# Substitutions in a nanobody directed at the hydroxylase Tgr7_2199

The target is the Fe2OG dioxygenase domain of the PKHD-type hydroxylase Tgr7_2199 from Thioalkalivibrio sulfidiphilus.

Target sequence: KLSGAFFARYLPGMQYGAHVDDPVMGPEGGRYRTDVSVTVFIGEPQSYEGGELVVETDFGEQQVKLPAGHAVIYPSSSLHRVSPVTGGERLVAVAWAES

Starting nanobody, numbered sequentially along the chain: QVQLQESGGGLVQAGGSLRLSCTTSGLTSDDVLLSWFRQAPGEEREFVGAIIVAVDDTDYADSVKGRFTISRDNAKNTFYLQMNSLKTEDTAVYYCAAFDFSEYGVLYLPFYWGQGTQVTVSS

Predicted structure:
């Protein structure tokens, strides 16, 4: 079940530092669980520079920069970041789901 | 099985309009991203626009904002791309695609893709 979703655009100079996602999101009275994080890649990887999603997994650090039309799904409790975008535009849809 | 099929492509004069349709099957909920992409010969595939169905939110490439609009007819399991004020640089094969957010337990999921429909804009 989808808990929240939006499009995210990263222009050159933008990044997102290492963090975990909030385990419960939304306003008071409308809060929801965020068990799973989803990043859906919309821009082609060769159309922007940098902007790798970096996720810590049980198998080590994984750099994720998928072709348009692919998504990665990972636990919201995983430490992750987005590397600086240095050219082009990184467009993704991000979403959270309850397991 | 999720399947998508585009239709409505063709030849159109610059400045004209065309509506593409994408008929979907196998999508079981509104937890989906429905999208349009295009690819001209010798070019990388380019995002055109998308809708996150559950929240009824859309986004478009800068090159098409204000000219292209996504809409849906849930009774027909169809979503559309209305293309107005067409330019020759809009010539491409247009693909519809879907991502089903409700699929869990798989680290990497691809979109489901249609086979494409040709749009040719003549001057």
């Amino acid at each position: 079940k989808l808990s929240g979703a939006f499009f995210a655009r990263y222009l050159p100079g933008m990044q997102y530092g290492a963090h975990v996602d909030d385990p419960v999101m939304g306003p008071e009275g409308g809060r929801y669980r965020t068990d799973v994080s989803v990043t859906v890649f919309i821009g082609e990887p060769q159309s922007y520079e940098g902007g790798e999603l970096v996720v810590e997994t049980d198998f080590g650090e994984q750099q994720v920069k998928l072709p348009a039309g692919h998504a990665v799904i990972y636990p919201s409790s995983s430490l992750h970041r987005v590397s600086p975008v240095t050219g082009g535009e990184r467009l993704v849809a991000v979403a959270w789901a309850e397991s | 099985q999720v399947q998508l099929q585009e239709s409505g492509g063709g030849l159109v004069q610059a400045g004209g309009s065309l509506r593409l349709s994408c008929t979907t099957s196998g999508l079981t909920s509104d937890d989906v991203l429905l999208s349009w992409f295009r690819q001209a010969p010798g070019e990388e595939r380019e995002f055109v626009g998308a809708i996150i169905v559950a929240v009824d939110d859309t986004d478009y490439a800068d090159s098409v904002k204000g000219r292209f609009t996504i809409s849906r007819d849930n009774a027909k399991n169809t979503f559309y791309l209305q293309m107005n004020s067409l330019k020759t640089e809009d010539t491409a094969v247009y693909y519809c695609a879907a991502f089903d957010f409700s699929e869990y337990g798989v680290l990497y999921l691809p979109f489901y893709w249609g086979q494409g429909t040709q749009v040719t804009v003549s001057s």

All structures and binding effects described here are computed rather than measured.

1. The variant changing nanobody phenylalanine 99 to methionine is predicted to underperform the starting design in binding. Phe99, in the third binding loop (CDR3), rests against the target's Val38, Val40 and Ala71, whereas the variant cannot be placed reliably on the target. A flexible chain may fill this hydrophobic patch less well. The starting sequence remains the working design.

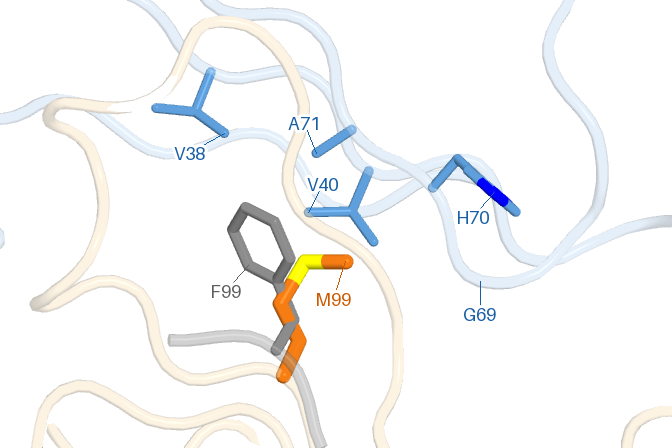
Phenylalanine 99 to methionine beside target Val38, Val40 and Ala71, with the old side chain gray, the new one orange and target residues blue. In every panel, a dashed line is a polar contact in that particular model; only those that persist from model to model count as bonds in the text.

2. For predicted binding, leucine 33 to aspartate in CDR1 is strongly detrimental. Leu33 lies against target Phe7 and Val40, and with aspartate no dependable complex emerges. The likely cause is the cost of removing water from a charged group on a nonpolar surface.

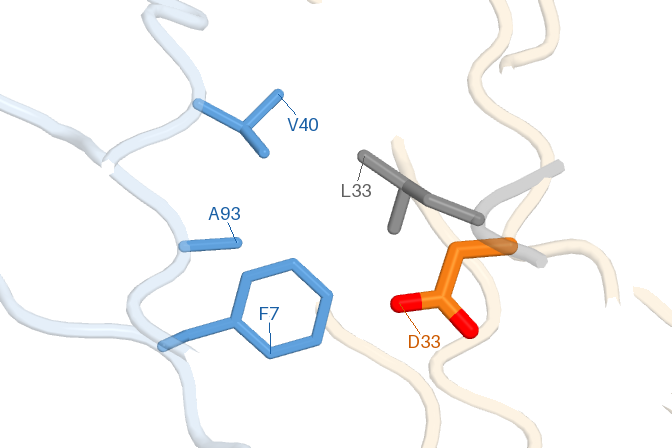
Leucine 33 to aspartate, overlaid on the earlier design's pose, with target Phe7, Val40 and Ala93.

3. Changing phenylalanine 101 to isoleucine in CDR3 seems to diminish modelled affinity. Phe101 spans target Leu2, Val38, Val40 and Ala95, while the variant's binding position is uncertain. Isoleucine is also hydrophobic, which suggests that size or shape matters here too.

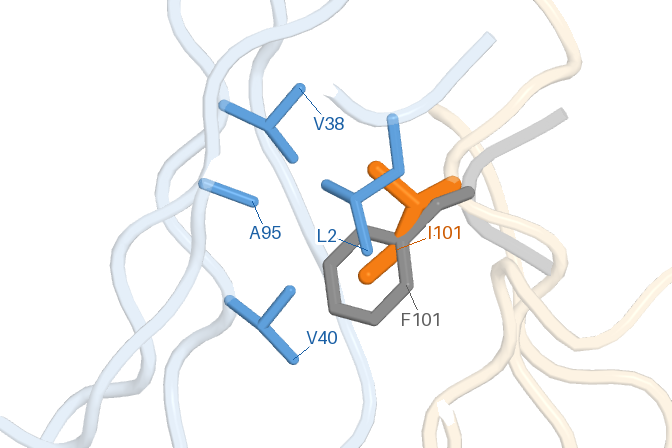
Phenylalanine 101 to isoleucine among target Leu2, Val38, Val40 and Ala95.

4. With aspartate 31 to isoleucine in CDR1, computed binding falls short of the working design's. Asp31 touches target Leu2 and hydrogen-bonds to its backbone. Ile31, whose side chain cannot form such a bond, makes no lasting contact, and the nanobody's Phe111 also parts from target His70. A polar group appears to suit this position better.

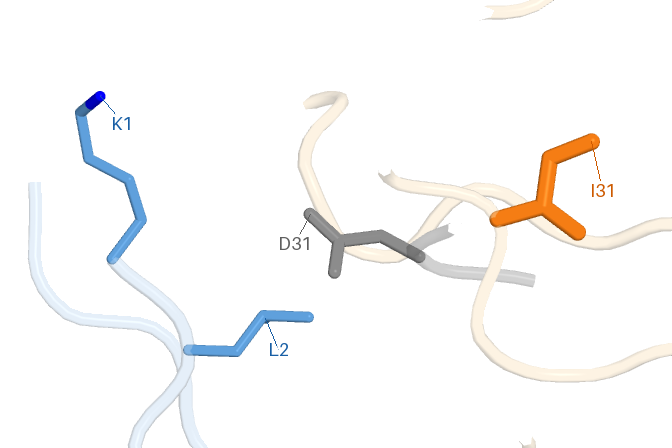
Aspartate 31 to isoleucine near target Lys1 and Leu2.

5. For predicted binding, phenylalanine 99 to leucine is about neutral, and it is not retained. Leu99 keeps the contact with target Val40 but gives up Val38 and Ala71. The nanobody also loses the hydrogen bond from its Arg45 to the backbone of target Ala68, and the contact of its Phe111 with target His70. The contacts do not explain why these losses cost so little, but a ring is apparently dispensable here.

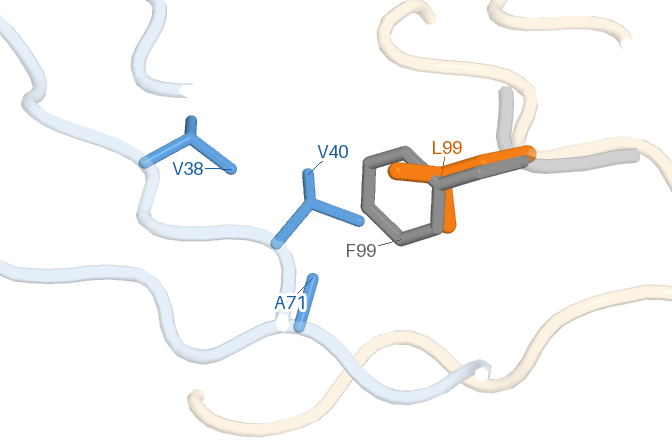
Phenylalanine 99 to leucine with target Val38, Val40 and Ala71.

6. Changing phenylalanine 111 to leucine in CDR3 is expected to diminish affinity. Phe111 sits against target Val40, Gly69 and His70, and shares a backbone hydrogen bond with that glycine. The variant yields no trustworthy bound arrangement. Leucine has the same backbone groups, so the ring's packing may be what holds this segment in place.

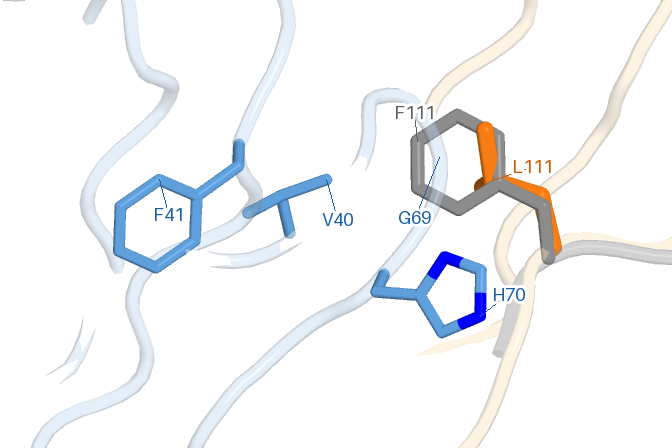
Phenylalanine 111 to leucine beside target Val40, Gly69 and His70.

7. The variant changing tyrosine 108 to glutamate in CDR3 roughly parallels the working design in predicted binding, and is set aside. Tyr108 contacts target Leu66 and Val72, whereas Glu108 reaches only Leu66, and the nanobody's Phe111 loses touch with target His70. The position appears tolerant, perhaps because a charged tip can remain in water.

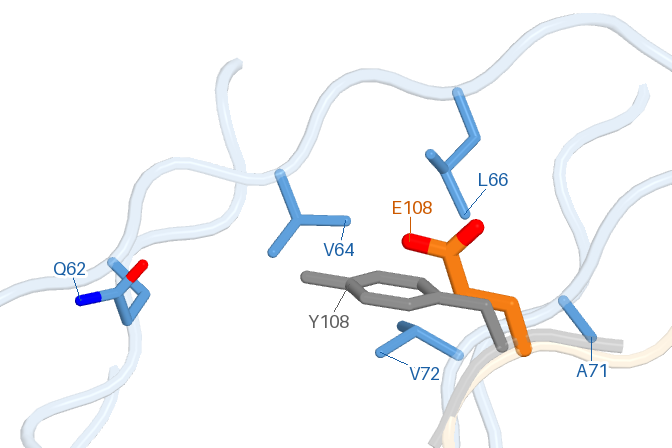
Tyrosine 108 to glutamate near target Leu66 and Val72.

8. For computed binding, tyrosine 108 to isoleucine is beneficial, and it enters the working design. Like glutamate, isoleucine keeps the contact with target Leu66 and drops Val72, so the contacts alone do not account for the gain. A compact, wholly nonpolar side chain may be a better neighbour for that leucine than either a phenol or a carboxylate.

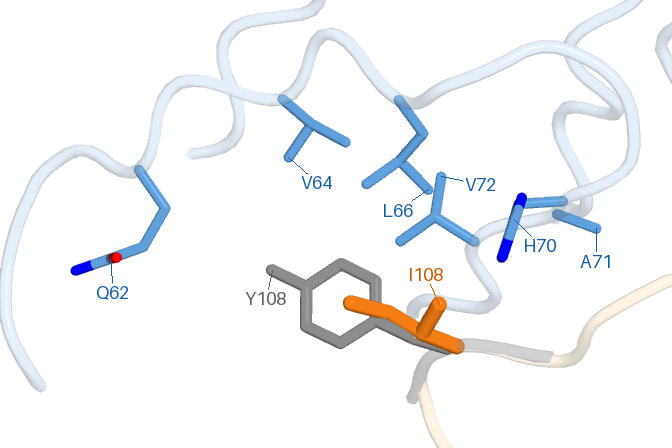
Tyrosine 108 to isoleucine with target Val64, Leu66 and Val72.

9. Changing aspartate 59 to tyrosine in CDR2 seems to leave modelled affinity intact, and aspartate stays. Asp59 touches target Phe7 and forms a salt bridge with target Arg9. Tyr59 keeps the former contact, adds target Leu91 and hydrogen-bonds to the arginine. Meanwhile the nanobody's Asp62 gains a salt bridge to that arginine, and its Tyr60 loses a backbone hydrogen bond to it. These exchanges plausibly cancel.

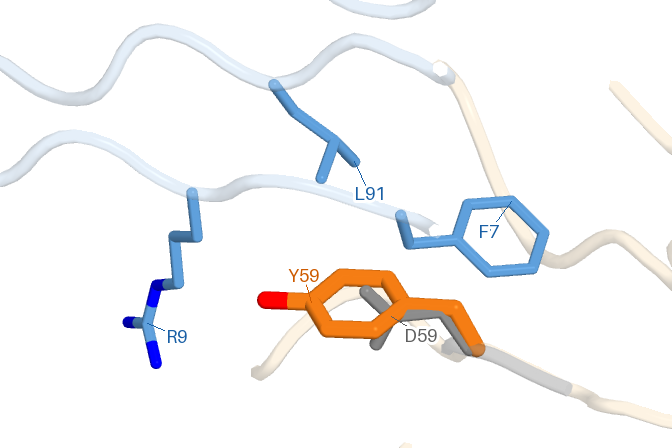
Aspartate 59 to tyrosine beside target Phe7, Arg9 and Leu91.

10. With phenylalanine 99 to tryptophan, predicted binding falls far below that of the working design. The fit of Phe99 against target Val38, Val40 and Ala71 gives way to an unresolved binding mode. Since the smaller leucine is tolerated, the double ring is probably too bulky for the space.

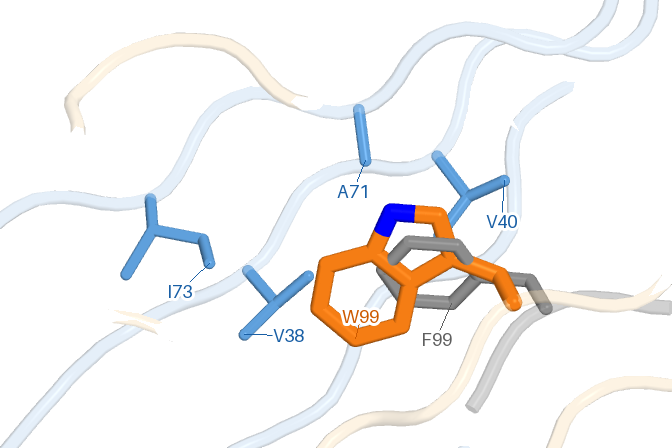
Phenylalanine 99 to tryptophan among target Val38, Val40, Ala71 and Ile73.

11. For modelled binding, phenylalanine 101 to methionine is severely detrimental. Phenylalanine covers target Leu2, Val38, Val40 and Ala95, but with methionine the nanobody has no reliable placement. A slender, mobile chain presumably cannot reproduce the ring's broad, rigid face.

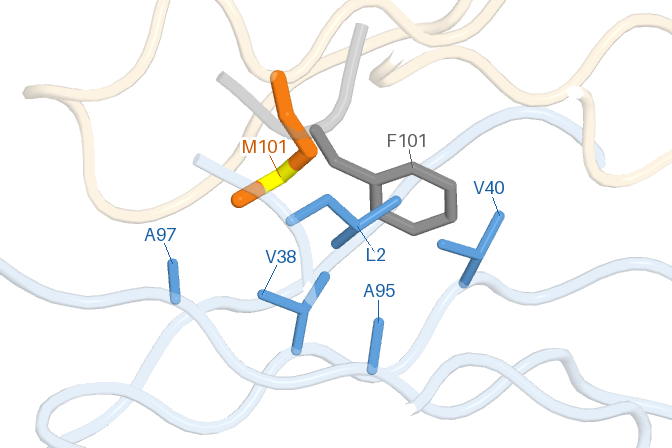
Phenylalanine 101 to methionine with target Leu2, Val38, Val40 and Ala95.

12. Changing tyrosine 104 to arginine in CDR3 seems to enhance predicted affinity, and the substitution is carried forward. Both side chains hydrogen-bond to the backbone of target Glu98, so no new contact explains the improvement. Arginine's charged group may be a better donor, or may be attracted to the glutamate at a distance, although no salt bridge is modelled.

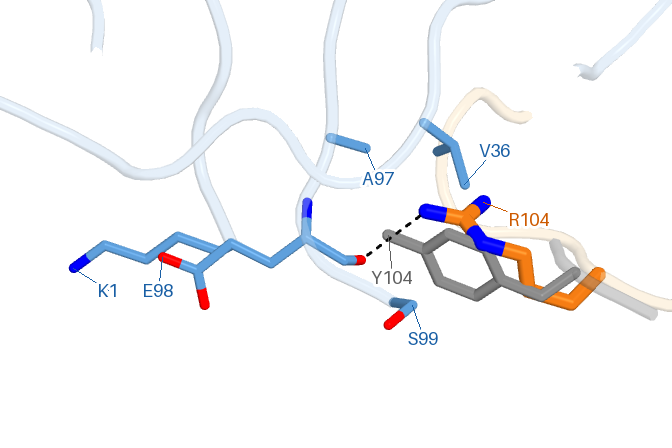
Tyrosine 104 to arginine near target Val36, Glu98 and Ser99.

13. The variant changing phenylalanine 101 to valine greatly underperforms the working design in computed binding. At this stage Phe101 contacts target Val38, Val40 and Ala95, while Val101 meets only target Leu2. Valine appears too short to reach the patch. Together with the isoleucine and methionine trials, this points to a need for the ring's extent and flatness.

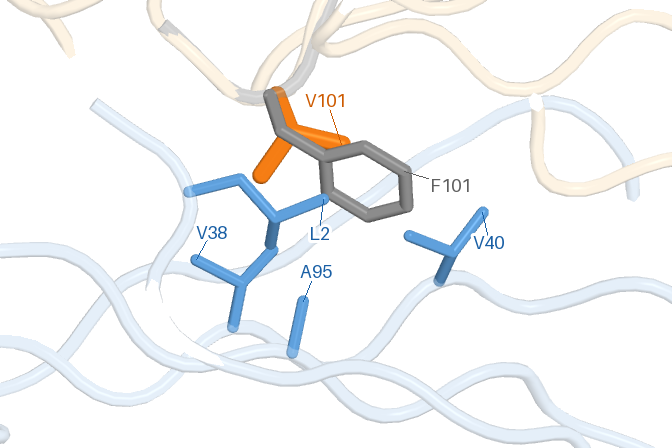
Phenylalanine 101 to valine beside target Leu2, Val38, Val40 and Ala95.

14. For predicted binding, leucine 107 to glutamine in CDR3 is beneficial, and it joins the working design. Just before the change, Leu107 offers only a backbone-to-backbone hydrogen bond with target Ile73. Gln107 preserves it, lies against target Val72 and hydrogen-bonds to target Gln62. The gain probably comes from a side chain that can pack along its length and bond at its tip.

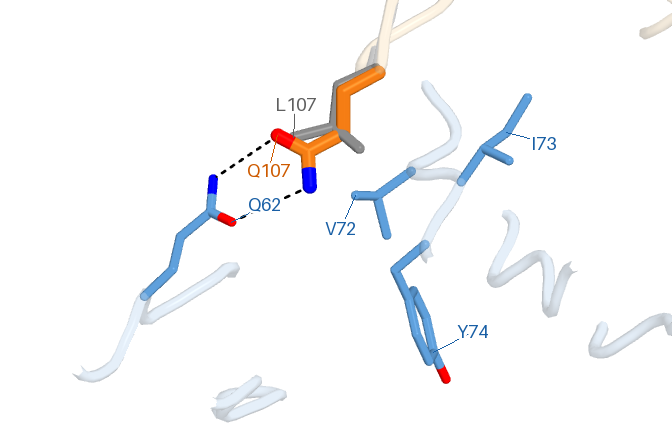
Leucine 107 to glutamine with target Gln62, Val72 and Ile73.

15. Changing glutamine 107 to isoleucine is expected to diminish affinity, so glutamine stays. The backbone bond to target Ile73 survives, but the hydrogen bond to target Gln62 and the contact with target Val72 disappear. This supports the inference that glutamine's interactions are worth more here than added hydrophobicity.

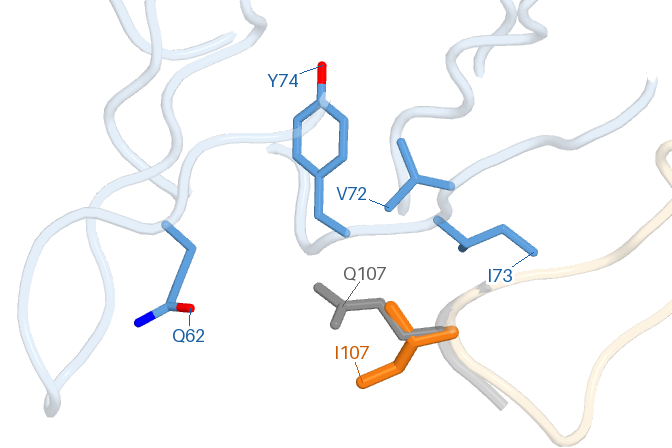
Glutamine 107 to isoleucine with target Gln62, Val72 and Ile73.

16. With phenylalanine 111 to valine, predicted binding trails the working design's by a wide margin. Phe111 engages target Val40, Gly69 and His70 and bonds to the glycine's backbone, whereas the variant gives no credible bound structure. The penalty is larger than leucine's in trial 6, consistent with packing that deteriorates as the side chain shrinks.

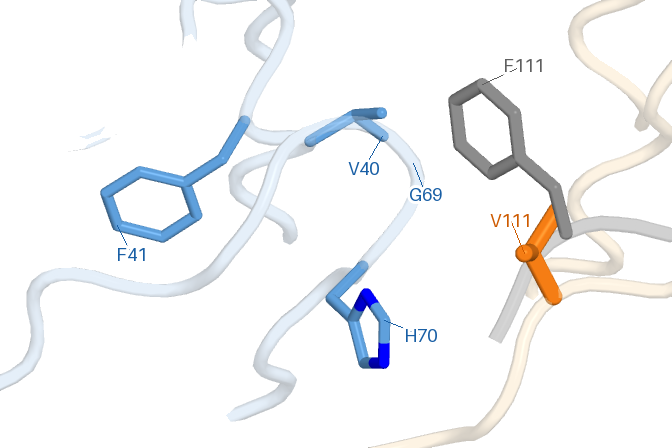
Phenylalanine 111 to valine near target Val40, Gly69 and His70.

The best design overall combines tyrosine 104 to arginine, leucine 107 to glutamine and tyrosine 108 to isoleucine, and is predicted to bind far better than the starting nanobody.

Final sequence: QVQLQESGGGLVQAGGSLRLSCTTSGLTSDDVLLSWFRQAPGEEREFVGAIIVAVDDTDYADSVKGRFTISRDNAKNTFYLQMNSLKTEDTAVYYCAAFDFSERGVQILPFYWGQGTQVTVSS

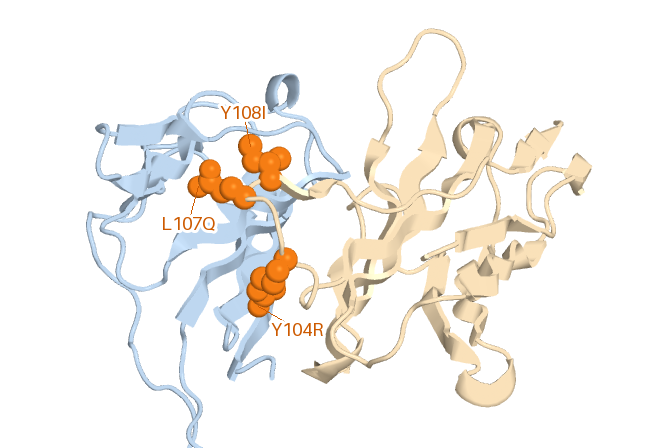
The final complex, with the target pale blue, the nanobody pale orange and the side chains that differ from the start as orange spheres.

The predictions favor a binder that covers the hydrophobic strand surface around target Val38 and Val40 with closely fitted side chains. Nanobody positions 101 and 111 do best with phenylalanine, position 99 accepts phenylalanine or leucine, and nonpolar Leu33 extends the coverage to target Phe7. Backbone hydrogen bonds from nanobody residues 107, 109 and 111 align CDR3 with target Ile73, Ala71 and Gly69.

Around this core, the favored nanobody residues are Arg104 at the backbone of target Glu98, Gln107 facing target Gln62, Ile108 against target Leu66 and Asp31 beside target Leu2. Either aspartate or tyrosine serves at position 59, opposite target Arg9. The predictions argue against a negative charge at nanobody position 33, methionine or tryptophan at 99, nonaromatic replacements at 101 and 111, and isoleucine in place of the polar residues at 31 and 107.